# Nanobody substitutions against a gammaproteobacterial cytoplasmic protein

An aspartate sits just beyond two closely spaced cysteines in a loop of the target, a cytoplasmic protein from Gammaproteobacteria. Acidic loops and aromatic side chains on helices made up much of the site where a nanobody was modelled. All structures and outcomes here were computed by structure prediction, and real binding may differ.

Target sequence: MTSKISEIYRYSSQHRTLLQQSERCGCFYCLETFAYSEIEDWCDNEQTAICPYCGIDAVLGSAAVEEFSPELLQAMQAVYFG

Starting nanobody: EVQLVESGGGLVQTGDSLRLSCAASGSTSGISASAWFRQAPGKQRELVARVDKSGNTRYADFAKVRFTISRDTAKQTVYLQMSSLRPEDTAVYYCAVFTSKAIYWGQGTQVTVSS

The two are predicted to dock like this:
Amino acid sequence: MTSKISEIYRYSSQHRTLLQQSERCGCFYCLETFAYSEIEDWCDNEQTAICPYCGIDAVLGSAAVEEFSPELLQAMQAVYFG
Amino acid sequence: EVQLVESGGGLVQTGDSLRLSCAASGSTSGISASAWFRQAPGKQRELVARVDKSGNTRYADFAKVRFTISRDTAKQTVYLQMSSLRPEDTAVYYCAVFTSKAIYWGQGTQVTVSS
């Protein structure tokens, strides 16, 4: 579980193309989910999403994982923001 | 690997100002953003302010008027200038930096604002 979470973390930056391919996006800081179209701000030369709810660069797209779920976001929150 | 050291916290009175500093060392070229978070006893850690490599900033609503985040790239140091401090700002303030590999945290610095 923990090692898979660190691999998934690498998909939380420089990931704009992957987010465009994602049916849902989610933030593992504030746990909100949203569509790609709701993302207004970017960093890393417009390649890393900033969460539209909390402003943290902690966004995952559903295309990055086999099982995108509230439980995954909660697990990542515990690991990275505890 | 990035190491962060916060300083500047302390006990102050309502209405005072403080400047927090966060010095980064190690592999700092990979830092994409820096931020200050705070955590009061019994509450969740919350974003205070964030700045990216391009200098774009974002603030929590409670901080937007009273606090300013800034960065000295030459010193690899991020600052939080806090003014008009209130008792509800009492918390441990944490510096964080974001990289593609991990999020690195400082040990925290206590800010206590007496009424």

Numbering is sequential along each chain, not an antibody scheme, and residues belong to the binder unless marked as the target's. At the start, Arg50 in CDR2 formed a salt bridge with that aspartate, target Asp57. The framework met target Tyr29 and Ile56, while CDR3 lay against target Tyr9, Tyr80 and Phe81. Each mutant was built on, and compared with, the best design so far, called the current lead.

## Aspartate in place of Thr99, arginine in place of Lys101, threonine in place of Ala102

The predicted effect of these CDR3 substitutions on binding was unfavorable. Thr99 and Ala102 had made backbone hydrogen bonds to target Tyr9, while Lys101 only grazed target Tyr9 and Arg10. The mutant could not be placed reliably, so no single cause could be identified.

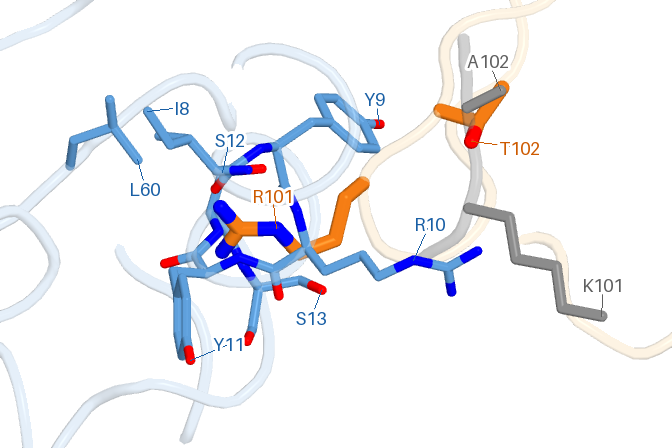
Arg101 and Thr102 overlaid on the earlier pose near target Tyr9 and Arg10, with old side chains gray, new ones orange and target residues blue. Dashes in these pictures mark polar contacts in a single prediction; the text follows the consensus of the predictions, so the two can differ.

## Methionine in place of Asp52, leucine in place of Arg58, serine in place of Ile103

Introduced into the current lead, this set produced a predicted loss in binding. In CDR2, Asp52 had rested against target Cys43 and Arg58 against target Gly55. Ile103 in CDR3 had touched target Tyr9, Tyr80 and Phe81. Serine offers those rings little nonpolar surface, but without a dependable pose its share of the loss was unknown.

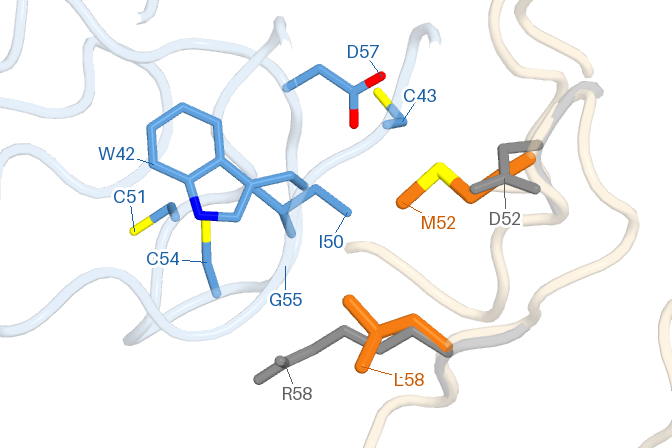
Leu58 and Met52 overlaid on the earlier pose near target Gly55 and Cys43.

## Methionine in place of Ile103

Methionine alone was likely detrimental to binding, and the model settled on no clear arrangement. It is hydrophobic like isoleucine but longer and more flexible, which suggested that the three target rings called for a particular shape.

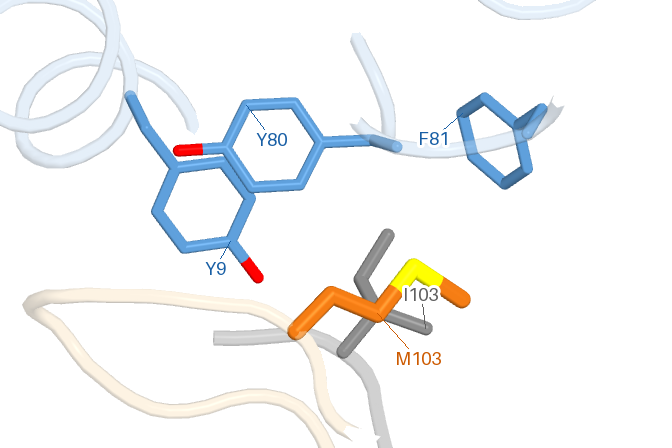
Methionine in place of Ile103, beside target Tyr9, Tyr80 and Phe81.

## Glutamate in place of Ser32, threonine in place of Ser100, phenylalanine in place of Ile103

With these substitutions, the modelled complex was weaker and its geometry uncertain. Ser32 in CDR1 had brushed target Asp44, and Ser100 in CDR3 had brushed target Tyr9, Arg10 and Ser13. Glutamate may have been repelled by the aspartate, or phenylalanine may have fitted poorly among the rings.

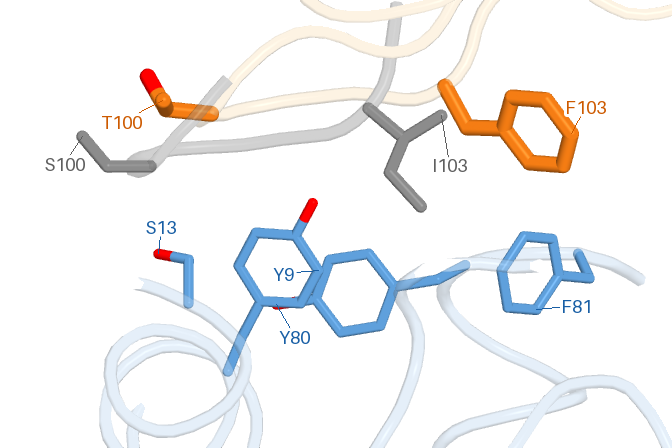
Phe103 and Thr100 with target Tyr9, Ser13, Tyr80 and Phe81.

## Arginine in place of Ser32, glutamate in place of Lys53, tyrosine in place of Lys101

This combination yielded a tighter predicted binder and became the current lead. Where serine had hardly reached the target, Arg32 lay against target Ser13 and Asp44 and gave target Asp57 both a salt bridge and a hydrogen bond to its backbone. Tyr101 only skimmed target Tyr9. In CDR2, Lys53 had lacked a steady contact, and Glu53 brought a like charge near target Asp44. A long cation among acidic loops was the likeliest source of the gain, though this mutant did not isolate it.

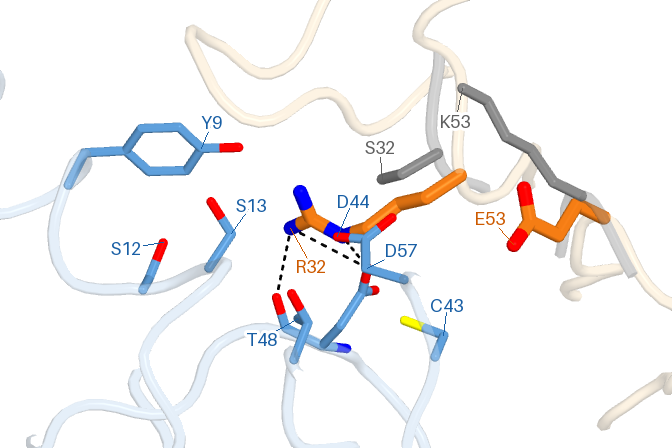
Arg32 and Glu53 near target Ser13, Asp44 and Asp57.

## Glycine in place of Ala102

The glycine mutant was expected to gain affinity and was carried forward. Both residues made the same backbone hydrogen bond to target Tyr9, so the contacts did not explain the gain. Glycine's backbone freedom may have eased the CDR3 loop.

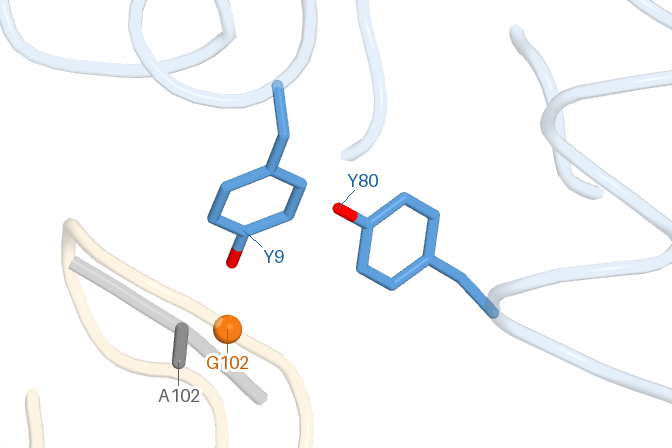
Glycine in place of Ala102, near target Tyr9 and Tyr80.

## Serine in place of Arg50, serine in place of Arg58, phenylalanine in place of Thr99

The computed effect on binding was strongly unfavorable, and no reliable pose emerged. The mutant gave up the arginine paired with target Asp57 and the one against target Gly55, and put a ring where Thr99 had bonded to target Tyr9. Losing positive charge beside acidic loops was a plausible cause.

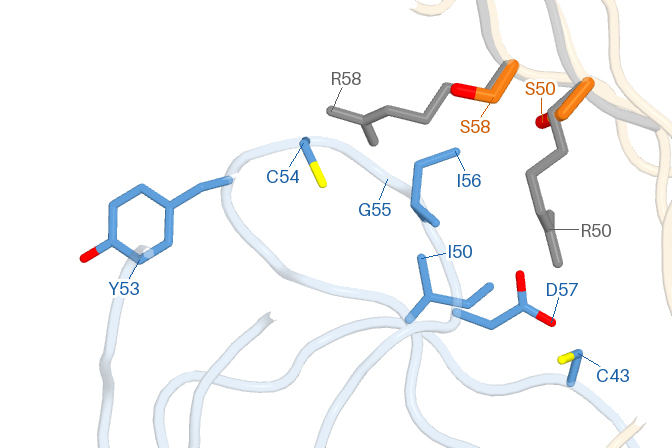
Ser58 and Ser50 overlaid on the earlier pose near target Gly55 and Asp57.

## Proline in place of Ile103

In the current lead, proline produced a large predicted loss in binding. It kept contact with target Tyr80 but no longer reached target Tyr9 or Phe81. Its ring also constrains the backbone, which may have suited CDR3 poorly.

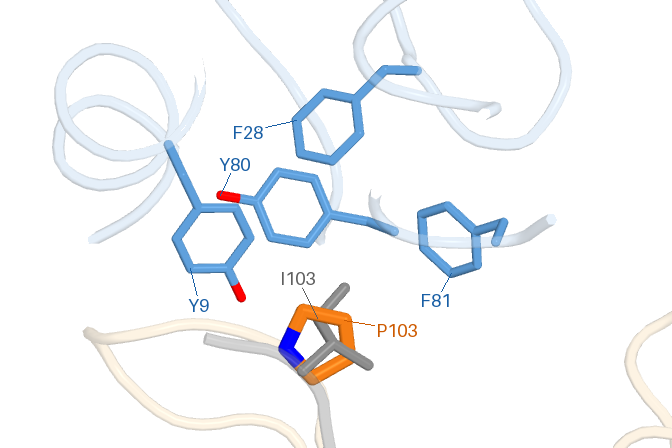
Proline in place of Ile103, with target Tyr9, Tyr80 and Phe81.

## Valine in place of Arg50

Valine was likely very detrimental to binding, and the mutant could not be positioned with confidence. A short, uncharged side chain cannot form a salt bridge with target Asp57. As the only change, it pointed to a real role for Arg50 in the model.

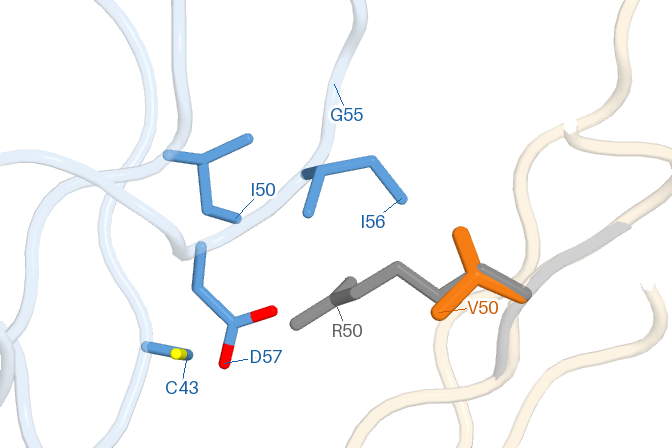
Valine in place of Arg50, overlaid on the earlier pose near target Ile56 and Asp57.

## Leucine in place of Ile103

When leucine was introduced, the predicted complex was much weaker. It still met target Tyr80 and Phe81 but lost target Tyr9. Since the two residues are isomers, the position of the branch seemed to matter more than size.

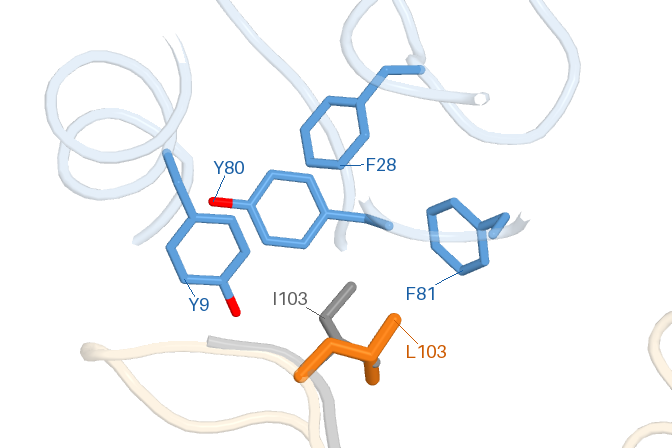
Leucine in place of Ile103, with target Tyr9, Tyr80 and Phe81.

## Serine in place of Ala33

This CDR1 substitution yielded a tighter binder in the model and joined the current lead. Alanine had only grazed target Asp57, whereas serine formed a hydrogen bond with it. The hydroxyl apparently gave the aspartate another partner while adding little bulk.

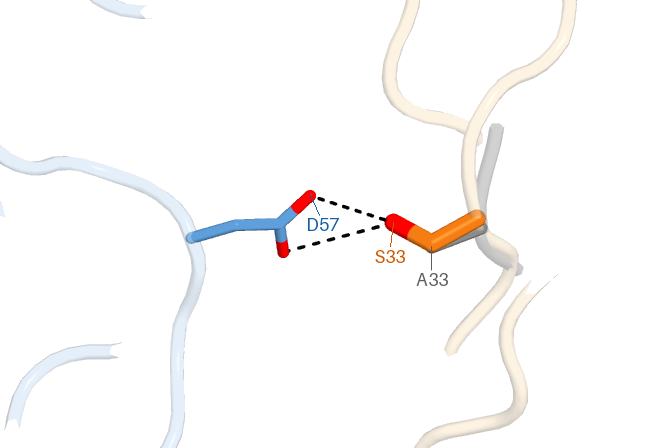
Serine in place of Ala33, beside target Asp57.

## Alanine in place of Ser33, lysine in place of Tyr101, threonine in place of Ile103

This mutant was predicted to lose much affinity and had no trustworthy pose. Alanine removed the hydroxyl that bonded to target Asp57, and lysine replaced a tyrosine that scarcely met target Tyr9. Threonine branches like isoleucine but is smaller and polar, probably a poor match for the target's rings. The effects could not be separated.

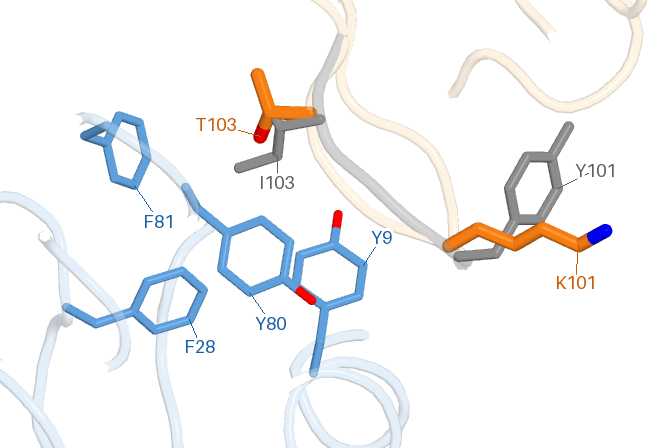
Thr103 and Lys101 overlaid on the earlier pose near target Tyr9, Tyr80 and Phe81.

## Proline in place of Ile103, with Ser33 present

Proline's predicted effect on binding was strongly unfavorable in this background too. Here it touched all three target rings, as isoleucine had. Arg50 also gained contact with target Ile50, and Glu53 and Arg58 bonded to the backbone of target Asp44 and Pro52, respectively. These contacts did not explain the loss, and they showed that touching the same residues need not mean an equally good fit.

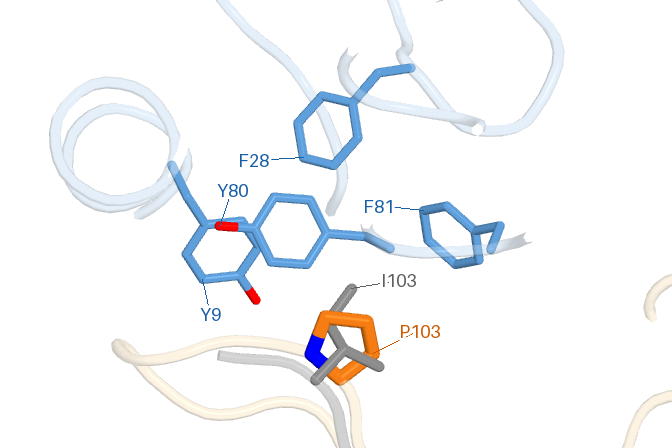
Proline in place of Ile103, among target Tyr9, Phe28, Tyr80 and Phe81.

## Threonine in place of Phe98

Threonine at this CDR3 position produced a large loss in computed binding. Phe98 had lain against target Ile56 and Phe81, whereas Thr98 touched and hydrogen-bonded to target Asp57. Arg50 lost its salt bridge to that aspartate, although it, Arg32 and Leu47 picked up other contacts. The new interactions apparently could not replace the hydrophobic packing and the ion pair.

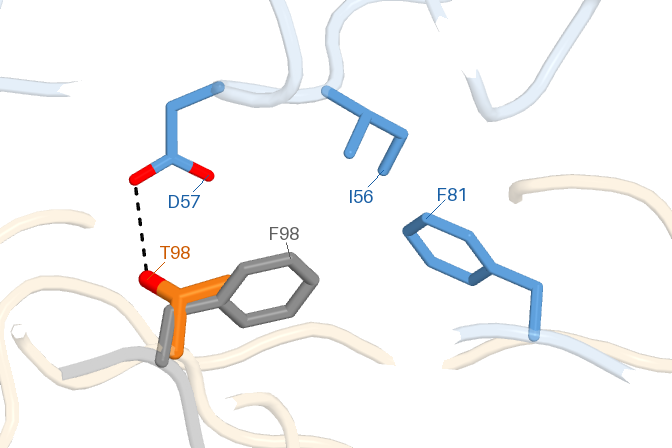
Threonine in place of Phe98, with target Ile56, Asp57 and Phe81.

## Lysine in place of Ser33, methionine in place of Arg58, valine in place of Tyr101

Together these were likely very detrimental to binding. Lys33 touched target Cys43 and formed salt bridges with target Asp44 and Asp57, but Arg32 lost its contacts with both aspartates, suggesting competition between the neighbors. Met58 met target Ile50 and Gly55 but lacked the salt bridge that Arg58 made to target Asp41 in the current lead. Val101 remained peripheral.

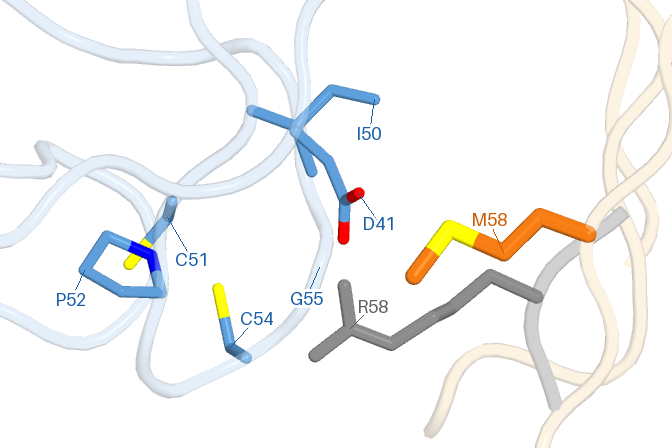
Methionine in place of Arg58, near target Asp41, Ile50 and Gly55.

## Lysine in place of Arg32, arginine in place of Phe98, tyrosine in place of Ser100

With this set, the modelled complex was far weaker. Lys32 only brushed target Asp44, giving up arginine's bonds to target Asp57. Arg98 paired with both aspartates but left target Ile56 and Phe81. Tyr100 leaned on target Arg10, and framework Leu47 lost its backbone hydrogen bond to target Tyr29. New salt bridges again seemed insufficient to offset what was lost.

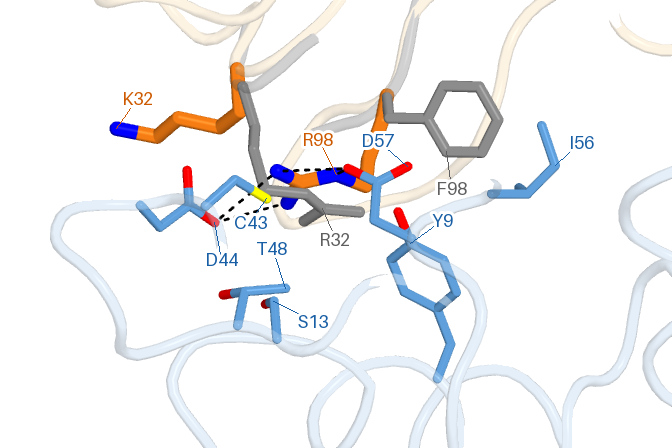
Arg98 and Lys32 with target Asp44, Ile56 and Asp57.

## Valine in place of Arg32

Valine yielded a much looser predicted binder. Arg32 had spanned target Ser13, Cys43, Asp44 and Thr48 while bonding to target Asp57. Valine reached only target Asp44, and a new hydrogen bond from Arg50 to the backbone of target Gly55 did not compensate. This single change supported the inference that arginine's reach and charged tip mattered here.

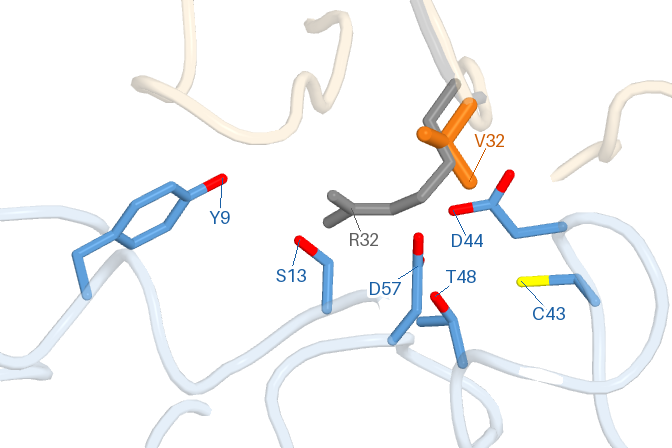
Valine in place of Arg32, near target Ser13, Asp44 and Asp57.

## The resulting design and what the target favored

The best design carried Arg32, Ser33, Glu53, Tyr101 and Gly102. It was predicted to bind far better than the starting nanobody, with moderate confidence in the interface.

Final nanobody: EVQLVESGGGLVQTGDSLRLSCAASGSTSGIRSSAWFRQAPGKQRELVARVDESGNTRYADFAKVRFTISRDTAKQTVYLQMSSLRPEDTAVYYCAVFTSYGIYWGQGTQVTVSS

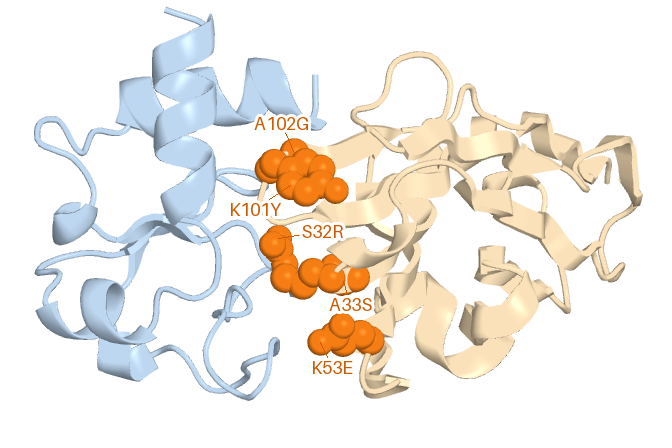
The final complex, with the target pale blue, the binder pale orange and side chains that differ from the start as orange spheres.

At the acidic loops, the predictions favored surrounding target Asp57 with arginines at binder positions 32 and 50 and a small hydroxyl at 33. Arg58 added a salt bridge to target Asp41, although it was never changed alone. The individual value of Glu53 and Tyr101 was likewise unresolved.

On the nonpolar side, the predictions favored Phe98 against target Ile56 and Phe81, and specifically isoleucine at 103 among target Tyr9, Tyr80 and Phe81. Glycine was preferred at 102, which, like Thr99, held target Tyr9 through a backbone hydrogen bond. Framework Phe37, Arg45, Leu47 and Trp105, never varied, completed the interface at target Tyr29, Ile56, Tyr80 and Phe81.

The predictions argued against shortening Arg32 or Arg50, replacing Ile103 even with a close relative, and trading Phe98 for a polar residue. Extra positive charge at 33 or 98 also appeared only in poorer mutants, where the new salt bridges came with the loss of existing ones.